# Side-chain swaps in a minibinder for a Mycobacteroides LGFP repeat protein

The target was an LGFP repeat-containing protein from Mycobacteroides.

Target sequence: MAKWNTLNDVQKKDLGAPYDNQKETLDRSGVYQQFDGGVLIYRNGEPVYFVWGKIRDTWNENQASQGKLGYPTADEVTESDGSFKSTFEHGTITFKVGDADAKVSLTN

Starting binder sequence: LPEITSVVAEPLWRRKGSEHVVDHILGVEDENGKRTPRGYRTVTAKTRAEAEAAVRRVVAEFEREVRQ

Folding the sequences together gives this model.
């Protein structure tokens, strides 16, 4: 709830309507709420983070918190080259506008 | 070995072009409340309403497989 209040009007519009109610992740290690434009999610005891747009879509395709990347550990950032990056427990996803797909990188 | 008492699903919304895609992590819950992932299913539709209907069918199919 407090995390929602940190969004500006453009971000709230981009997030859109809730797709569903707030739910526990499958193994109950966290809580999420899906929106048209992204997801709010936290691991129990950790801060809430947003995962947006194409990066959210790619993370979901990789089984989200239950997959190899795990939970997000920070909000999405814009890199100096204009690409977007989200950091997860076990890797990152980056997306450059104009590319067909986001890039998943797992930490060794 | 604990008995399976129900199925569970984690719906994961995403877009593919103009289409709605809903991935599902599908799992089971045992008599102790422990949840274990068992499968992964994807539905695609042109509208959210069609996607939601397809999701219900996929979850129902998974439940039948588990109860088998």
């Amino acid at each position: 709830m407090a995390k929602w209040n940190t969004l500006n009007d453009v971000q709230k519009k981009d997030l859109g309507a809730p797709y569903d109610n707030q739910k526990e992740t499958l193994d109950r290690s966290g809580v999420y709420q899906q929106f048209d434009g992204g997801v709010l999610i936290y691991r129990n005891g950790e801060p809430v983070y947003f995962v947006w747009g194409k990066i959210r879509d790619t993370w979901n395709e990789n089984q989200a918190s239950q997959g190899k990347l795990g939970y997000p550990t920070a909000d999405e950032v814009t890199e100096s080259d204009g690409s977007f990056k989200s950091t997860f427990e076990h890797g990152t996803i980056t997306f450059k506008v104009g590319d067909a797909d986001a890039k998943v990188s797992l930490t060794n | 070995l604990p008995e399976i008492t129900s199925v569970v699903a984690e719906p994961l919304w995403r877009r593919k072009g103009s289409e709605h895609v809903v991935d599902h992590i599908l799992g089971v819950e045992d008599e102790n409340g422990k949840r274990t992932p068992r499968g992964y299913r994807t539905v695609t539709a042109k509208t959210r309403a069609e996607a939601e209907a397809a999701v219900r069918r996929v979850v129902a199919e998974f439940e039948r497989e588990v109860r088998q």

All structures and effects on binding described here came from computational prediction, not from laboratory measurement.

## 1. L12Y, D23N and Y40L

With L12Y, D23N and Y40L in place, the binder was predicted to engage the target about as well as its parent, the best design so far, which here was the starting sequence. On the binder's first strand, Y12 kept leucine's contacts with target N60 and A64 but exchanged Q63 for Y32 and Q34. Binder N23 settled against target N60, and L40 added target E61, while binder P11 left target K23. The swaps were not kept.

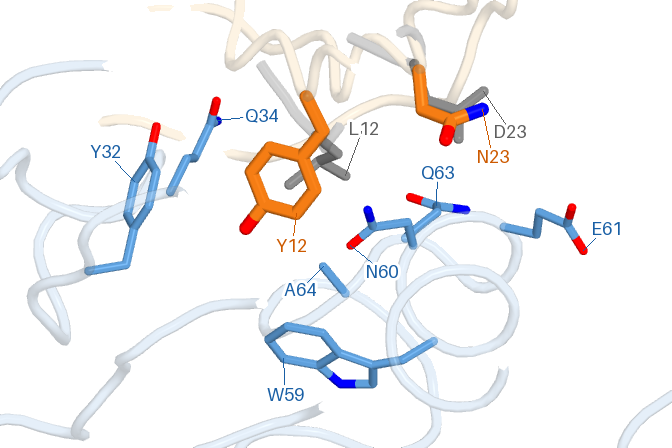
L12Y and D23N near target Y32, Q34, N60 and E61, with old side chains gray, new ones orange and target residues blue. Throughout, dashed lines are the polar contacts of just the one model drawn; only those that persist from model to model count as bonds in the text.

## 2. W13L, V22I and R48L

This step examined W13L, V22I and R48L, and the predicted call was little change in binding. Binder L13 retained the backbone hydrogen bonds to target R56 and N60, which need no particular side chain. All three new residues lay against target Y19, suggesting that its ring accepted aliphatic partners without preferring them. The parent stayed.

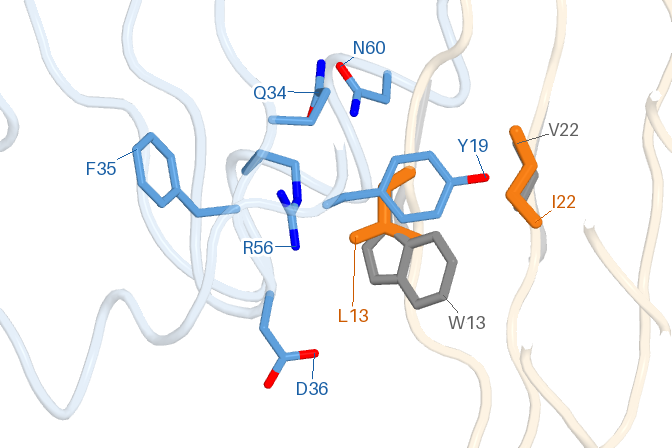
W13L and V22I beside target Y19, Q34, R56 and N60.

## 3. T36M

The T36M mutant was classed as roughly neutral for predicted affinity and was set aside. Threonine, on the binder's third strand, had only grazed target L26, and the longer methionine found no lasting partner.

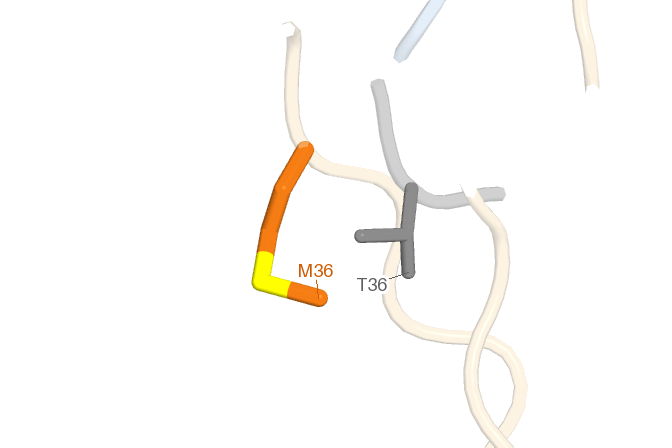
T36M, with no target residue near enough to be drawn.

## 4. W13F, I25H and E52Y

Given W13F, I25H and E52Y, binding was expected to be essentially unaltered, and the parent stood. Binder F13 stayed on target Y19, joined by Y52 from the binder's helix, but lost its backbone hydrogen bond to target R56. The more polar H25 kept target Q63 and gave up L26 and Q66. Gains and losses may have cancelled.

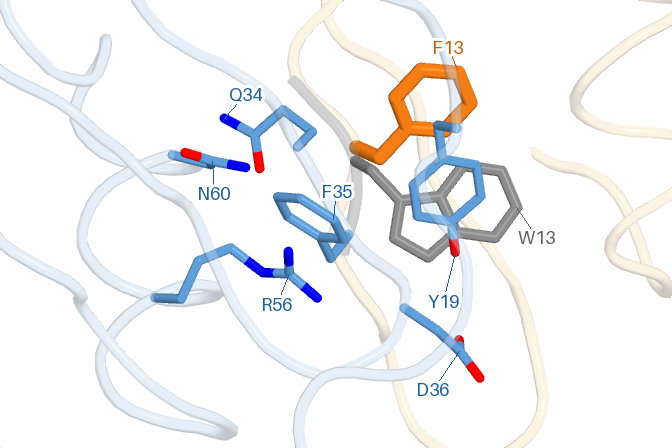
W13F among target Y19, Q34, R56 and N60.

## 5. D23N

Carrying D23N alone, the binder held the target about as well as the parent in the prediction. Acid and amide alike only brushed target N60 and E61 from the binder's second strand, so the charge seemed to matter little. The swap was not retained.

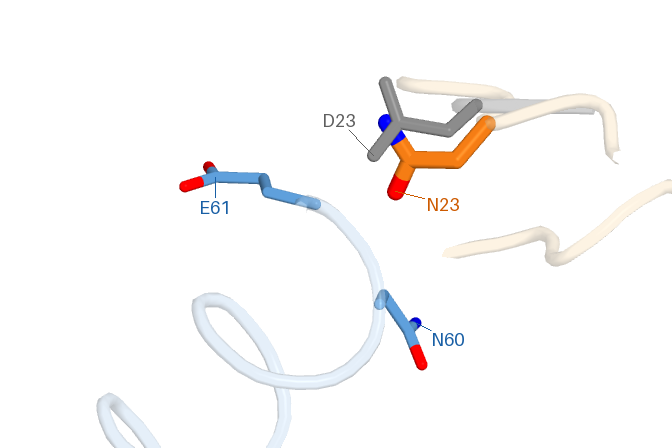
D23N opposite target N60 and E61.

## 6. E10F, D23N and P37D

For E10F, D23N and P37D, the prediction was reduced binding, and the variant, which could not be placed reliably, was dropped. In the parent, binder E10 lay against target T25, L26 and Y32 and hydrogen-bonded to the L26 backbone, while binder P37 rested on L26. Phenylalanine has no side-chain group to replace that bond, and aspartate is a poor partner for leucine, so either could have been responsible.

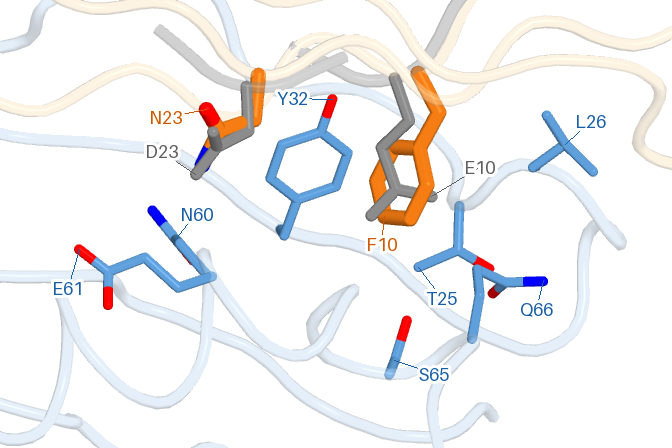
E10F and D23N with target T25, L26, Y32, N60 and E61.

## 7. L12R

The L12R mutant was computed to be about affinity-neutral and was not adopted. Arginine kept target N60 and traded Q63 and A64 for Y32, Q34 and W59, while binder W13 gained a backbone hydrogen bond to target Q34. Aromatic rings can accommodate arginine, but the cost of partly burying its charge may have offset any benefit.

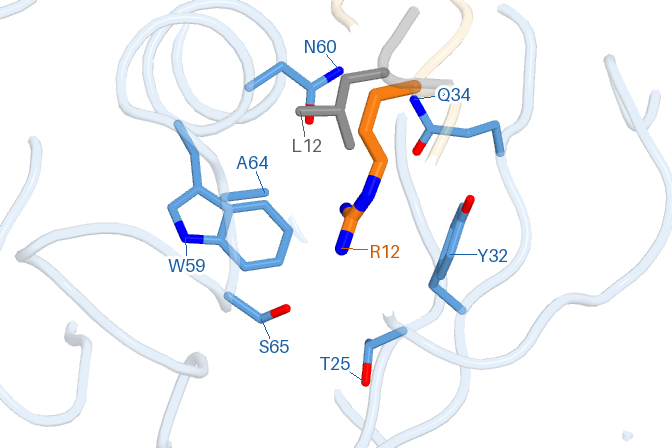
L12R near target Y32, Q34, W59 and N60.

## 8. D23T

Given D23T, the model anticipated much the same binding, leaving the parent in place. Threonine only skimmed target N60, again suggesting a peripheral position. A new hydrogen bond between binder W13 and target D20 brought no evident advantage.

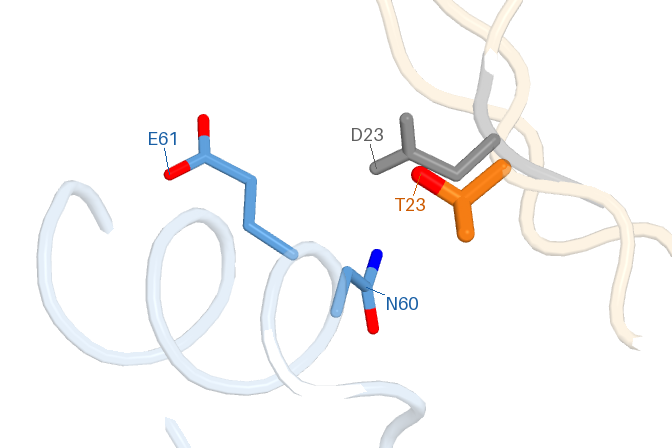
D23T beside target N60 and E61.

## 9. G27I

With G27I in place, predicted engagement was worse than the parent's, and the swap was discarded. The glycine, on the binder's second strand, had lain just within reach of target L26. A branched side chain may have crowded that leucine, although the variant gave no dependable complex to confirm this.

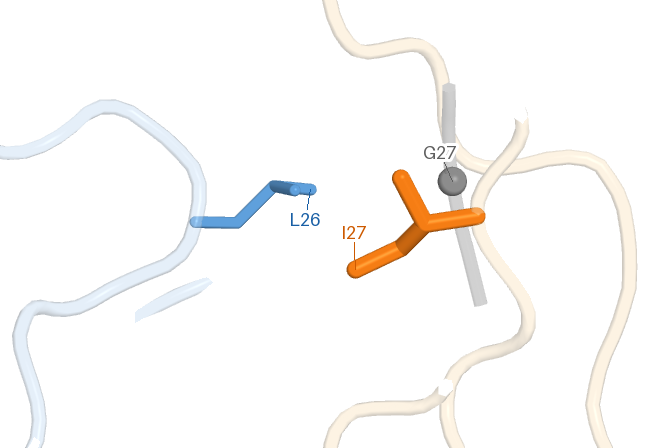
G27I next to target L26.

## 10. E10Y, W13Y and D23N

E10Y, W13Y and D23N were tried together, and the predicted call was weaker binding. The binding geometry was uncertain, and the parent was retained. D23N alone had been neutral and other residues had been tolerated at binder position 13, so suspicion fell, without proof, on losing E10 and its hydrogen bond to target L26.

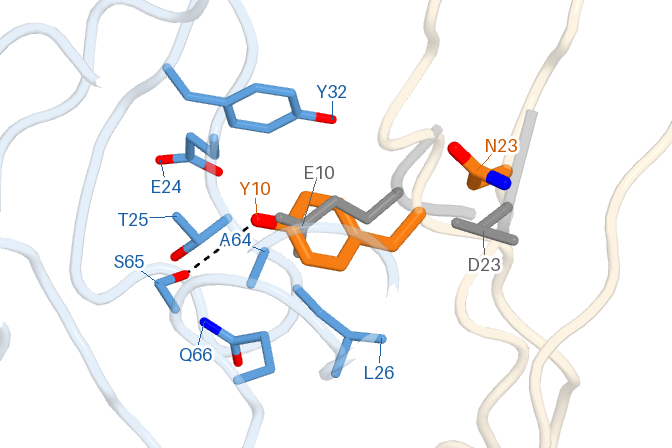
E10Y and D23N, shown with target T25, L26 and Y32.

## 11. I25Y, G33W and R35L

The mutant bearing I25Y, G33W and R35L was classed as affinity-reducing by the model, lacked a trustworthy placement and was not kept. In the parent, binder I25 and R35 both touched target L26, while R35 and the G33 backbone met target R28. Removing the like charges' proximity might have seemed helpful, but any relief was apparently outweighed, perhaps by added bulk or the loss of a flexible glycine.

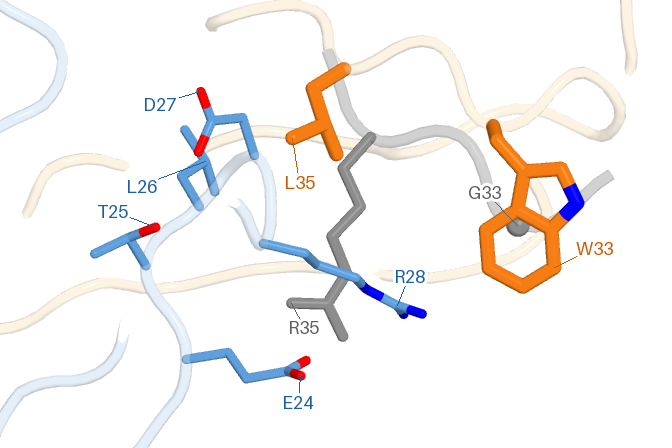
R35L and G33W along target L26, D27 and R28.

## 12. Y40F

Given Y40F, the model expected greatly improved binding, and this variant became the parent. The swap removed only a hydroxyl from the binder's third strand, and the ring still lay against target Q63. Elsewhere, binder R14 gained contact with target N60, and binder E10 eased away from target L26 while keeping its hydrogen bond. These shifts did not explain so large an effect; possibly the hydroxyl had been shielded from water without finding a partner.

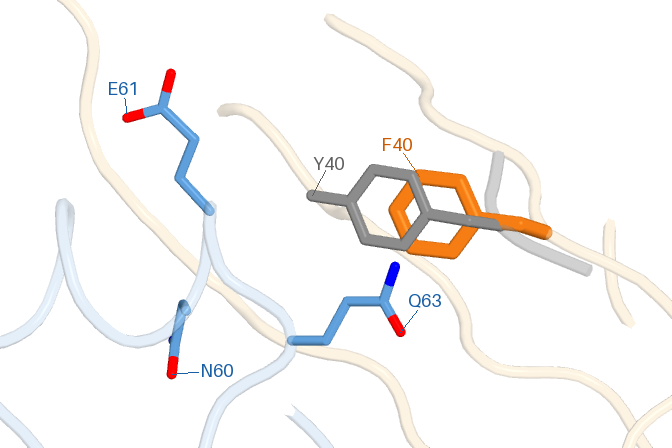
Y40F facing target N60, E61 and Q63.

## 13. E10Y, W13F and H20V

With E10Y, W13F and H20V added, the target was predicted to be engaged far less well than by the new parent, which stayed. No reliable arrangement emerged. Binder H20 had hydrogen-bonded to target Y19, which a valine side chain cannot do, and E10 was again replaced by a bulky ring. The swaps' separate shares remained unknown.

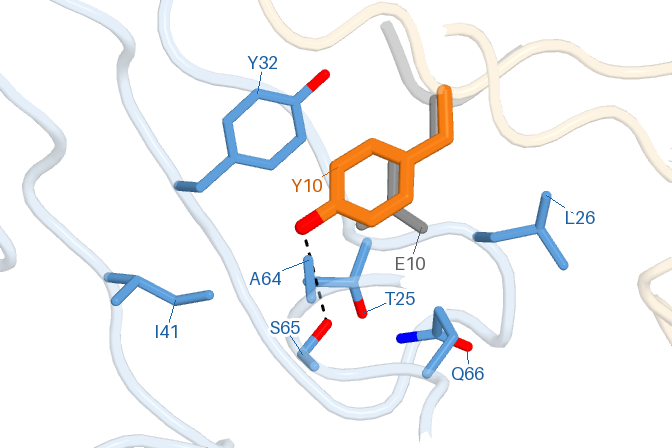
E10Y amid target T25, L26, Y32 and S65.

## 14. W13Y, I25M and R48W

This step combined W13Y, I25M and R48W, and the predicted verdict was sharply reduced binding. Binder Y13 and W48 still touched target Y19, but position 13 lost its backbone hydrogen bonds to target R56 and N60, and position 48 its bond to the target P18 backbone. Binder M25 lacked isoleucine's contact with target L26. Aromatic contact apparently did not make up for these losses, and the swaps were abandoned.

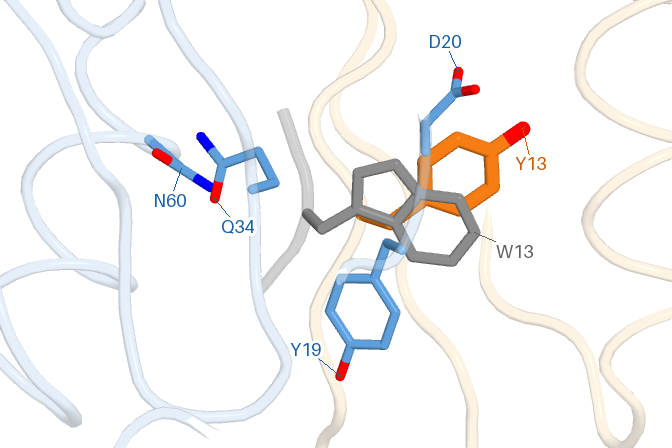
W13Y with target Y19, D20, Q34 and N60.

## 15. E10R, L12F and R14E

The mutant with E10R, L12F and R14E was predicted to be strongly affinity-reducing and was rejected. Its position on the target was unresolved. Binder R14 had lain against D57 and E61 on a target helix, where glutamate would probably be repelled. The charge reversal at binder position 10 and the larger ring at 12 could also have contributed.

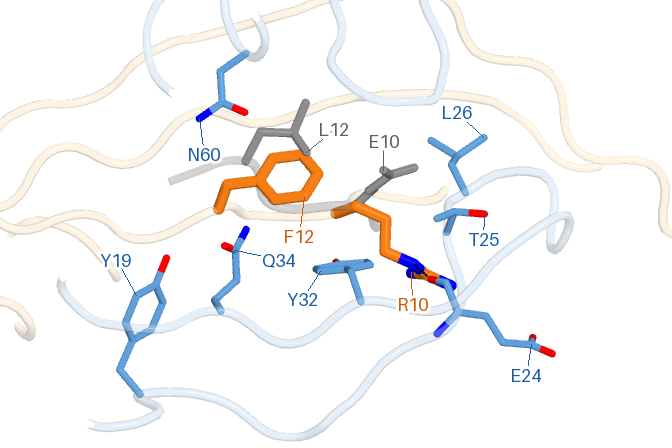
L12F and E10R near target T25, L26, Y32 and N60.

## 16. V8D, P11V and H20F

Given V8D, P11V and H20F, binding was expected to be much stronger, and all three passed into a new parent. Binder D8 largely withdrew from target L26, V11 kept a backbone hydrogen bond to target Y32 while leaving K23, and F20 lay on target Y19 without histidine's hydrogen bond. Nearby, binder E10, L12 and R15 gained contact with target L26, Y32 and Y19, respectively, although binder W13 lost its backbone bond to target R56.

Valine suits a strand better than proline, and phenylalanine offers tyrosine a less polar face. Either might have helped, but no swap was tested alone.

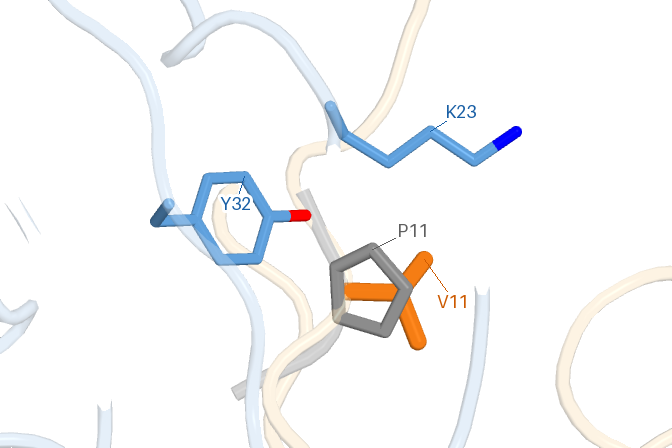
P11V beside target K23 and Y32.

## 17. L12Y

With L12Y in place, modelled engagement fell far below the parent's, so leucine was kept. Tyrosine preserved contact with target Y32, N60 and A64 and added Q34, V39 and W59, and new hydrogen bonds formed nearby. However, binder R14 lost its close fit with target E61, and binder R15 left target Y19. The ring may have displaced the strand. Because larger residues had been tolerated here in steps 1 and 7, any such penalty seemed to depend on the surrounding sequence.

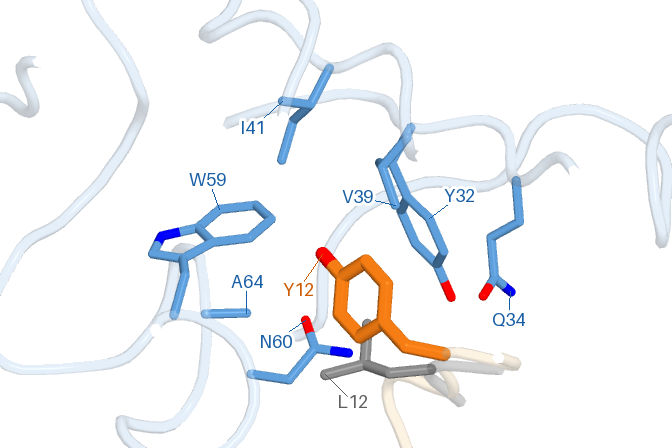
L12Y among target Y32, Q34, V39, W59 and N60.

## 18. R14L, R15Q and P37R

For R14L, R15Q and P37R, the predicted call was a large loss of binding, with no credible complex, and the parent stood. The swaps removed binder R14's salt bridge to target E61, shortened the side chain that R15 had laid on target Y19, and put a charge where P37 had met target L26. Any of these might have been costly.

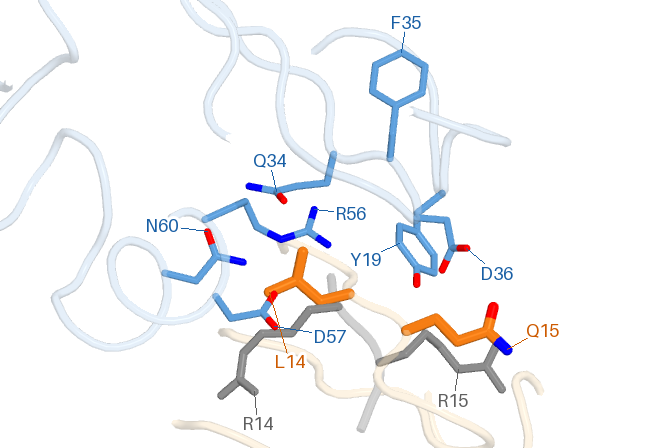
R14L and R15Q, laid onto the earlier design's pose, near target Y19, R56, D57 and N60.

## The resulting design and the target's preferences

The best design was that of step 16, carrying V8D, P11V, H20F and Y40F. It was predicted to bind far better than the starting design, through a confidently modelled interface.

Final binder sequence: LPEITSVDAEVLWRRKGSEFVVDHILGVEDENGKRTPRGFRTVTAKTRAEAEAAVRRVVAEFEREVRQ

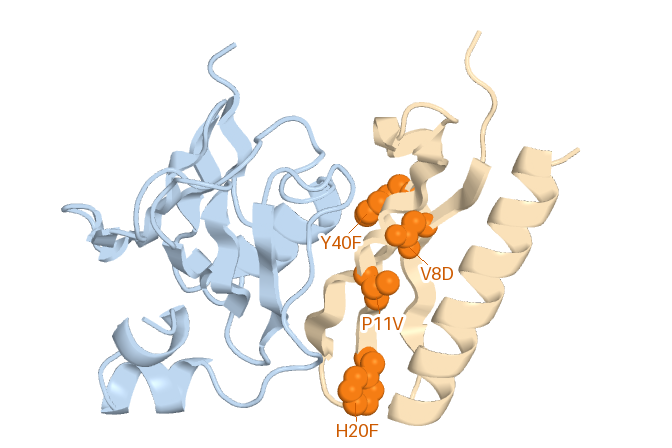
The whole final complex, with the target pale blue, the binder pale orange and side chains that differ from the start as orange spheres.

The predictions favored an interface built along the binder's first strand. Glutamate at position 10 bonded to the target L26 backbone, the backbone of valine at 11 bonded to target Y32, leucine at 12 fitted among target Y32, N60 and A64, and arginine at 14 met the acidic target D57 and E61. Binder W13, R15, F20 and R48 gathered around target Y19. Binder I25 and P37 supplied compact nonpolar surfaces for target Q63 and L26, respectively. Phenylalanine at binder position 40, against target E61 and Q63, was the only improvement traced to a single swap, while the swaps isolated at 23 and 36 made little difference.

The predictions disfavored isoleucine in place of binder G27 and, in the improved design, tyrosine at 12. Every variant that replaced E10, R14 or P37 also fared worse, although always alongside other swaps. Reaching more of the target did not by itself improve predicted binding; the favored designs kept the polar anchors at 10 and 14 and surrounded them with well-fitting nonpolar side chains.